Designing a minibinder against pea plastocyanin

The target was plastocyanin from pea (Pisum sativum), a copper protein that carries electrons in the chloroplast. Its sequence was: VEVLLGASDGGLAFVPSSLEVSAGETIVFKNNAGFPHNVVFDEDEIPAGVDASKISMPEEDLLNAPGETYSVKLDAKGTYKFYCSPHQGAGMVGQVTVN

The starting design was a helical minibinder of 76 residues: DEYWKIYHKILVPILRRIIEILERNGFYESASNLRIEVDVFDKDGGKKEKYFKDQLRAIIQLLKMIKEDVEEALNQ

This is the structural model for those sequences.
């Protein structure tokens, strides 16, 4: 399952911003247009017992080149909210539901 | 006063000047990309220290990429 970092029109957004996956399915976050983005899961908005630091990029790390990826597998069922650190205040947020 | 609020006030005008220089010299895509990030920084970078740091890191990365583009153009 692929999620783009940055809309094709240059918008600061995850595309799609909401998705559903099966437990253990690989989610590939792909930098779309060579703009600096990352993926950080909100430690207060993930299923109980999940370690946000194990599924997130470090907040100081960025994907920069077009086509750079960050992959994650989510095993615990529930809803996980994530954001792009520099663009969180601009609304670059998303969620994934693991069934 | 918190240091990041002071630097935010200083940096925004400087960064907007850099955007103008890029536009005048034909680096339109670089200027457009930098403007997107500087607009975010202008709006939110003075609200929290975390936002200041995160957004400035993105700006620094864009500036590195712009530097490479300018250098490549000069070597044409």
């Amino acid at each position: 399952v692929e999620v783009l970092l940055g809309a094709s029109d240059g918008g600061l957004a995850f595309v799609p911003s909401s998705l559903e996956v099966s437990a253990g399915e690989t989610i590939v976050f792909k930098n779309n247009a060579g703009f600096p983005h990352n993926v950080v899961f909100d430690e207060d908005e993930i299923p109980a017992g999940v370690d946000a630091s194990k599924i997130s990029m470090p907040e100081e790390d960025l994907l920069n080149a077009p086509g750079e990826t960050y992959s994650v597998k989510l095993d615990a069922k529930g809803t996980y909210k994530f954001y792009c650190s520099p663009h969180q205040g601009a609304g670059m947020v998303g969620q994934v539901t693991v069934n | 006063d918190e240091y990041w609020k002071i630097y935010h006030k200083i940096l925004v005008p400087i960064l907007r000047r850099i955007i103008e220089i890029l536009e005048r010299n034909g680096f339109y895509e670089s200027a457009s990309n930098l403007r997107i990030e500087v607009d975010v920084f202008d709006k939110d970078g003075g609200k929290k220290e975390k936002y200041f740091k995160d957004q400035l890191r993105a700006i620094i990365q864009l500036l590195k990429m712009i530097k490479e583009d300018v250098e490549e153009a000069l070597n044409q």

The site lay mostly on loops of the target. Leu12, Phe35, Pro36, Pro86 and Ala90 offered nonpolar surface, Asn64, Ser85 and His87 offered polar groups, and Glu59 and Glu60 formed an acidic edge. The binder's second helix lay against target Leu12, Phe35 and His87, while its third ran from the acidic edge across Pro86 to Pro36 and Asn64.

All structures and binding effects described here were computed, not measured. Each candidate was made from the best design so far, called the template, and compared with it.

The first candidate carried Arg24→Glu, reversing a charge in the binder's first helix, where the arginine had no lasting contact with the target. The modelled interaction got weaker, and the edit was dropped. Glu24 made no lasting contact either, but binder Asn33, Ile36 and Glu37 all left target Phe35, while new contacts formed at target Gln88, Gly89 and Ala90. Added negative charge may have been unwelcome to an acidic target, although no local contact explained the result.

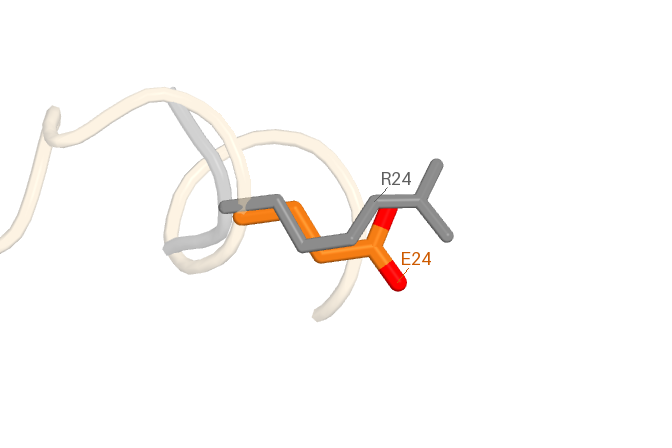
The binder's Arg24→Glu edit, with the old side chain in gray and the new in orange; target residues, blue in close-ups, were too distant to be drawn. Only one of the repeated predictions is pictured each time, with dashes for its possible hydrogen bonds; only those that persist from model to model count as bonds in the text.

Next came Arg57→Tyr in the third helix, where the arginine had rested against target Glu60. This candidate came out far behind in the prediction and was discarded. It could not be placed reliably on the target, so its contacts were unknown. A flexible, positive side chain plausibly suited the acidic edge better than a neutral ring.

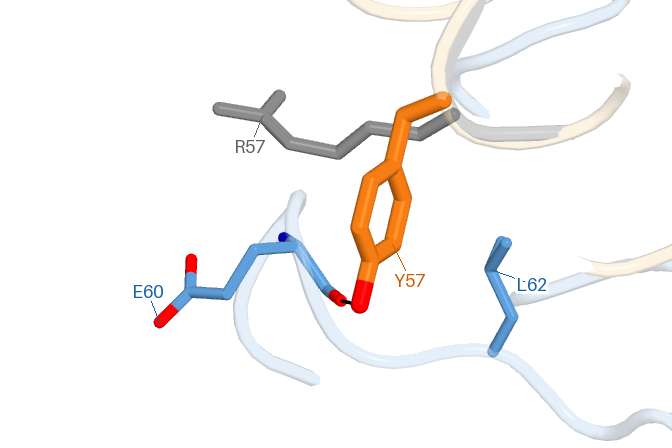
Arg57→Tyr in the binder, shown with target Glu60 and Leu62.

Asn33→Trp replaced a small polar residue in the second helix that had touched target Phe35. By the model, this candidate was much less likely to bind, and the template stayed. Trp33 lay against target Gly34 instead. Binder Ile36 and Glu37 also lost Phe35, and Ile36 lost target Leu12, despite gains elsewhere at target Pro86 and Gly89. The bulky ring probably disturbed the seating of the helix: putting one aromatic residue near another did not guarantee that they would pack together.

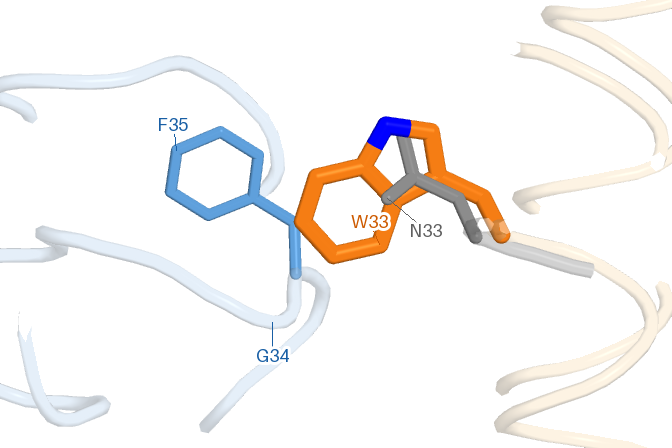
The binder's Asn33→Trp edit beside target Gly34 and Phe35.

Another candidate combined Pro13→Lys + Asn33→Phe + Gln61→Lys. Pro13 had no regular partner on the target, Asn33 had touched target Phe35, and Gln61 had lain against target Pro36 and Asn64. The modelled interaction became far weaker, and none of the edits was kept. No trustworthy arrangement of the complex emerged. The ring at binder position 33 was a suspect, given the tryptophan result, but the three effects could not be separated.

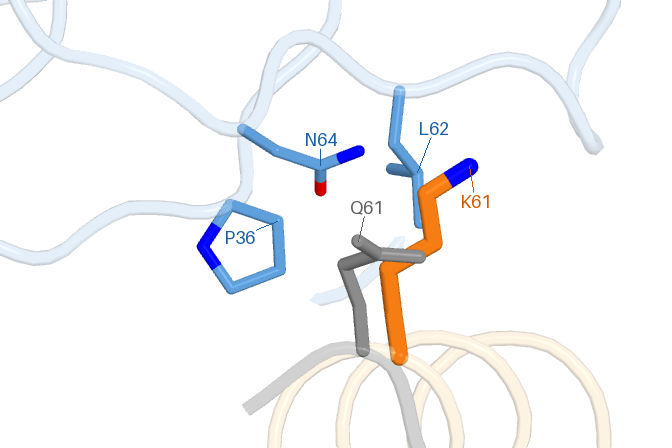
The binder's Gln61→Lys edit with target Pro36, Leu62 and Asn64.

Asp54→Asn changed a third-helix residue that had packed against target Ser85 and Pro86, with its negative charge close to that of target Glu59. The candidate came out ahead in the prediction and became the template. Asn54 still touched Ser85, binder Lys50 gained a hydrogen bond to target Tyr83, and binder Tyr51 reached target Gly89. Since the edit exchanged a carboxylate for a neutral amide of nearly the same size, relief of charge repulsion was the likely reason.

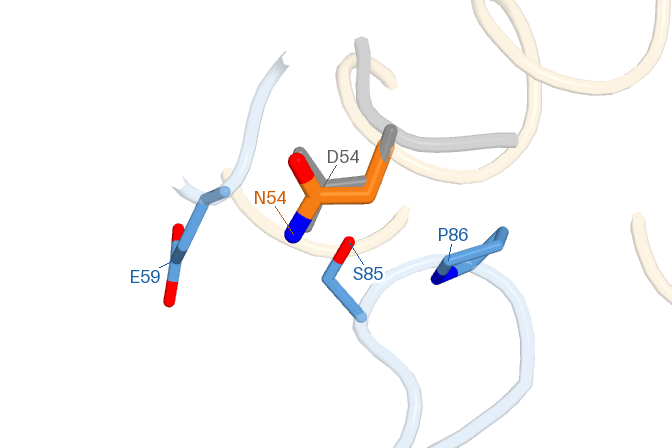
Asp54→Asn in the binder, with target Glu59, Ser85 and Pro86.

That template then received Asn33→Arg + Tyr51→Leu + Gln61→Asn. On the target, Asn33 had contacted Phe35, Tyr51 had contacted Gly89, and Gln61 had contacted Pro36 and Asn64. The modelled interaction got stronger, so all three edits were carried forward. Arg33 stayed on Phe35, Leu51 only grazed target Ser85, and Asn61 kept its predecessor's partners while adding a hydrogen bond to Asn64.

Elsewhere, binder Asn54 regained target Pro86, binder Gln55 hydrogen-bonded to that proline's backbone, and binder Arg57 reached target Leu62. The bond to target Tyr83 disappeared, as did the contact between the binder's own Leu62 and target Phe35. The shorter amide at position 61 may have been better placed for hydrogen bonding, but no single edit could be given the credit.

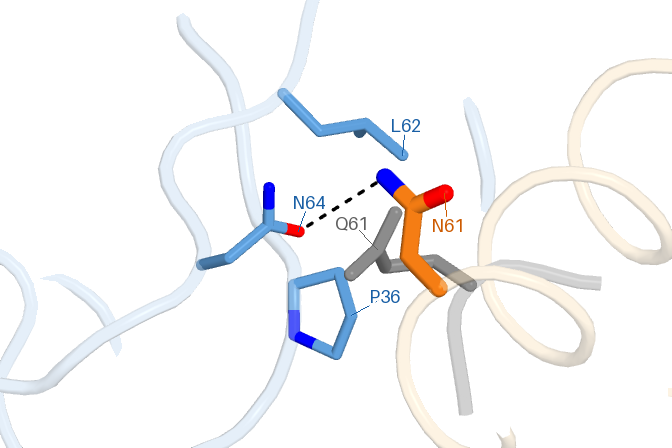
The binder's Gln61→Asn edit among target Pro36, Leu62 and Asn64.

Lys67→Leu removed a positive charge from a third-helix position with no persistent target contact. The predicted interaction was essentially unchanged, and the template was retained. Leu67 likewise found no partner, which probably explained the indifference. Small shifts elsewhere, including a hydrogen bond from binder Arg33 to the backbone of target Ala33, brought no net benefit.

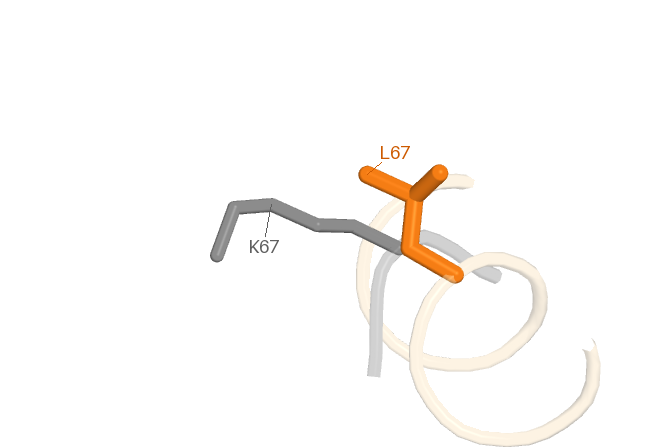
Lys67→Leu in the binder, with no target residue near enough to show.

The following candidate carried Ile19→Val + Lys43→Glu + Lys67→Leu, one edit in each helix, all at residues without a stable target contact. It came out about level in the prediction and was not adopted. The new side chains also stayed clear of the interface. Binder Arg33 picked up target Ala33 and Gly34, while binder Arg57 lost target Leu62. A charge reversal was tolerated within this set, suggesting that overall charge alone did not account for the result at binder position 24.

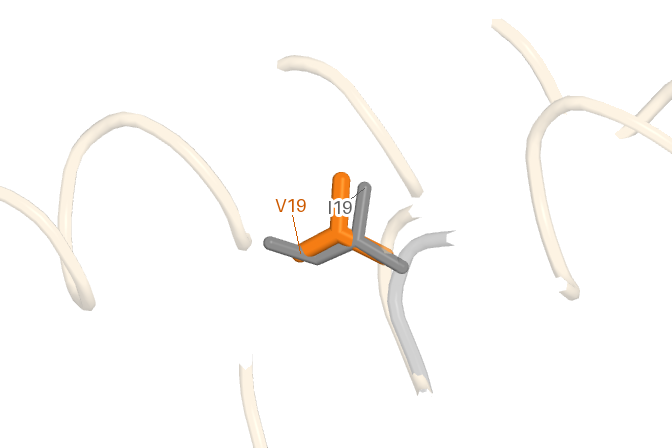
The binder's Ile19→Val edit, with no target residue within drawing distance.

Asn54→Asp restored the original acid where the asparagine had been touching target Ser85 and Pro86. The model made this candidate far less likely to bind, so Asn54 stayed. Asp54 kept both contacts but again placed its charge near target Glu59. Binder Ile36 and Glu37 came off target Phe35, and Ile36 off target Leu12, although the third helix gained some packing. This reversal supported the repulsion argument, because aspartate had now trailed asparagine in two sequence backgrounds.

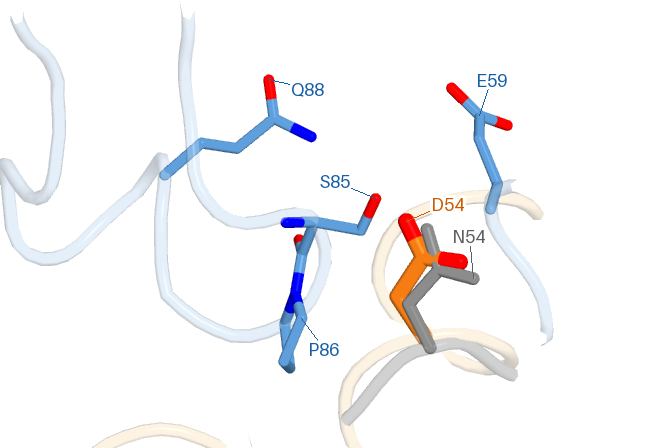
Asn54→Asp in the binder, with target Glu59, Ser85, Pro86 and Gln88.

Gln55→Tyr + Ala58→Val + Asn61→His enlarged three residues along the third helix. Gln55 and Ala58 had sat against target Pro86, with Gln55 bonding to its backbone, and Asn61 had touched target Pro36 and hydrogen-bonded to target Asn64. The modelled interaction weakened greatly, and the set was rejected. The binder adopted a different pose, with Tyr55 on target Leu62 and Pro86, Val58 on target Phe35 and Pro36, and His61 on Phe35. The old residues' hydrogen bonds were gone. Added bulk may have prevented the close approach of this helix, though no individual edit could be blamed.

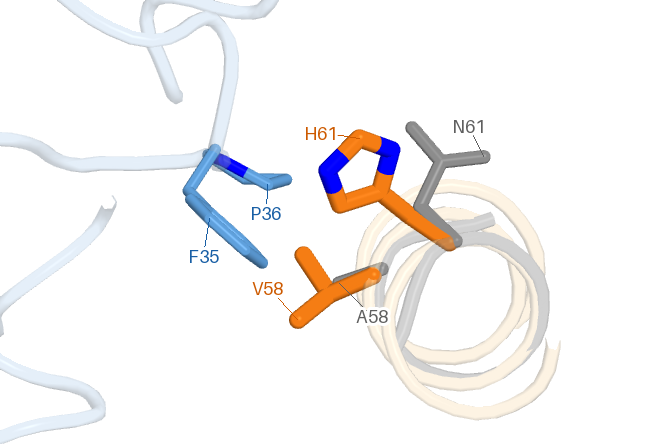
The binder's Ala58→Val + Asn61→His edits near target Phe35 and Pro36, with the old binder superimposed on the new pose.

Val40→Ile added a carbon to a second-helix residue that had only brushed target Leu12, Pro86 and Ala90. This candidate edged slightly ahead in the prediction and became the template. Ile40 made a definite contact with Ala90, suggesting that its extra reach filled some space over a nonpolar surface. Losses elsewhere may have limited the gain: binder Asn54 left target Pro86, binder Gln55 lost its hydrogen bond there, and binder Arg57 left target Leu62.

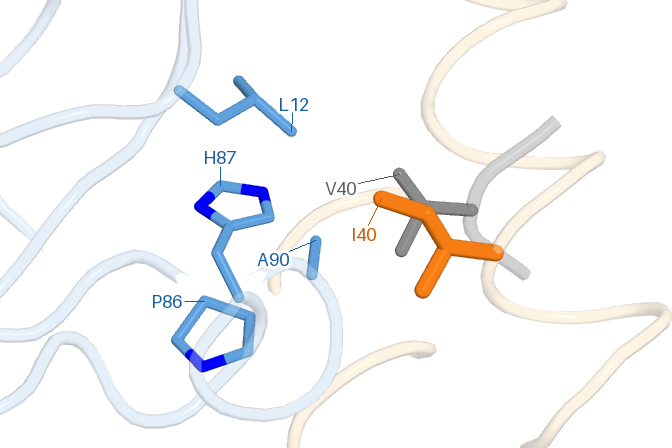
The binder's Val40→Ile edit with target Leu12, Pro86, His87 and Ala90.

Arg33→Val shortened a side chain that by then lay across target Gly34 and Phe35. Binding became much less likely, by the model, and the arginine was kept. The complex was too uncertain for new contacts to be read. Valine's short, branched shape and modest helix preference may both have mattered. Together with the aromatic substitutions, the result suggested that this position preferred a polar-tipped side chain, despite its nonpolar neighbour.

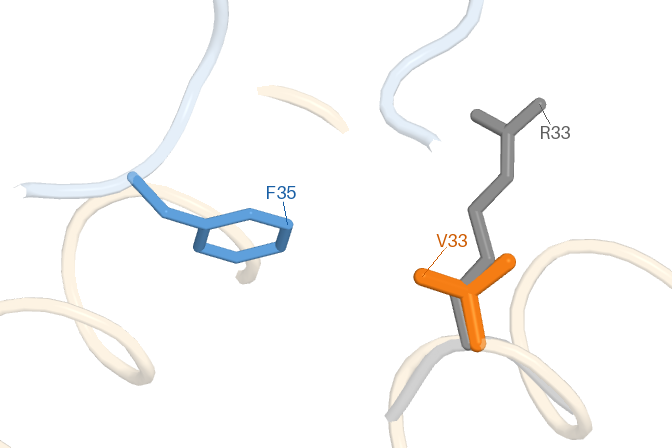
The binder's Arg33→Val edit near target Phe35, with the old binder overlaid on the new pose.

Asn54→Ala removed the amide from a residue that had been resting on target Ser85. The modelled interaction held about steady, and the template did not change. Ala54 touched target Ser85 and Pro86. Among the surrounding shifts, binder Lys53 replaced Arg57 against target Glu60, binder Gln55 recovered its hydrogen bond, and binder Lys50 lost its salt bridge to target Glu59. Since alanine served about as well as asparagine, the absence of negative charge seemed to matter more than the amide itself.

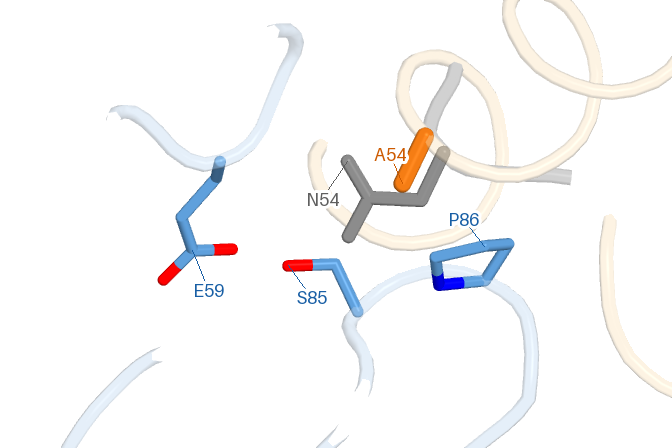
Asn54→Ala in the binder, beside target Glu59, Ser85 and Pro86.

Arg57→Phe put a nonpolar ring where the arginine had lain against target Glu60. The candidate fell behind in the prediction and was set aside. Phe57 still touched Glu60, so the contacts alone did not explain the loss. As with tyrosine, the likely cost was giving up a positive, flexible side chain beside an acid.

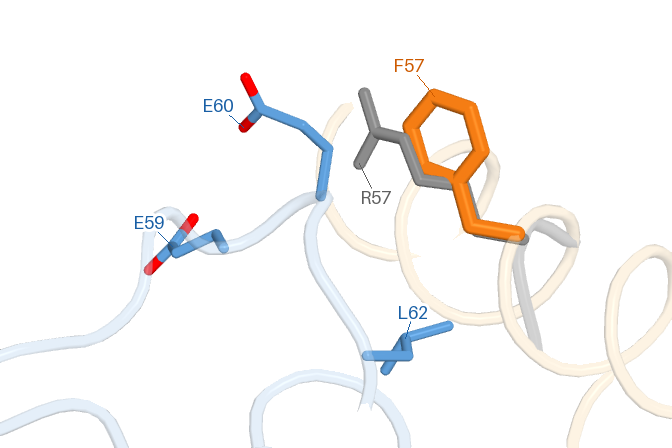
The binder's Arg57→Phe edit with target Glu59, Glu60 and Leu62.

Met65→Thr placed a short polar residue where the methionine had reached from the third helix to target Pro36 and Asn64. By the model, the candidate was about as likely to bind as the template, which was retained. Thr65 had no lasting target contact, so the methionine's packing apparently contributed little, perhaps because binder Asn61 already covered the same residues.

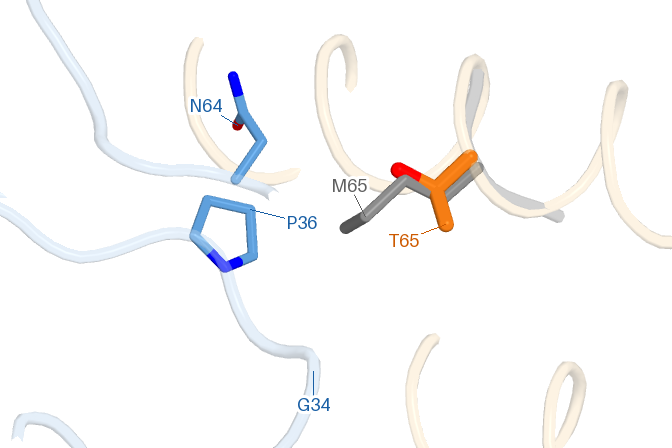
Met65→Thr in the binder, with target Gly34, Pro36 and Asn64.

The best design overall was the template that carried Asn33→Arg + Val40→Ile + Tyr51→Leu + Asp54→Asn + Gln61→Asn. It came out far ahead of the starting design in the prediction, and its interface was modelled with moderate confidence.

Its sequence was: DEYWKIYHKILVPILRRIIEILERNGFYESASRLRIEVDIFDKDGGKKEKLFKNQLRAIINLLKMIKEDVEEALNQ

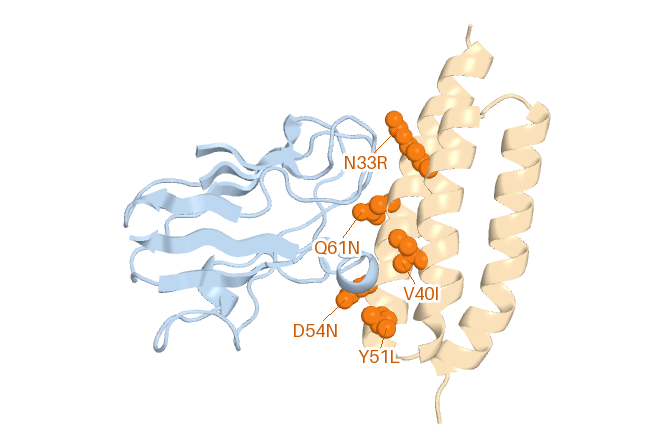
The whole final complex, with the target in pale blue, the binder in pale orange and the side chains that differed from the start as orange spheres.

The predictions favored a binder that covered the target's nonpolar loops with two helices. On the second helix, Arg33, Ile36 and Glu37 gathered around target Phe35, Glu37 hydrogen-bonded to target His87, and the longer nonpolar Ile40 gave a slight advantage at target Ala90. On the third, Gln55 and the small Ala58 covered target Pro86, binder Leu62 lay on target Pro36, and the short amide of Asn61 bonded to target Asn64. At the target's acidic edge, the favored arrangement was a small neutral residue at binder position 54 and arginine at 57, with Lys50 pairing with target Glu59, although that salt bridge did not appear essential.

The predictions disfavored aspartate at binder position 54, aromatic rings at 57, and tryptophan or valine at 33. They also went against enlarging positions 55, 58 and 61 together and, for less clear reasons, glutamate at 24. Every candidate in which the second helix was seen to leave target Phe35 came out behind, so the predictions favored keeping that ring covered while holding negative charge away from target Glu59.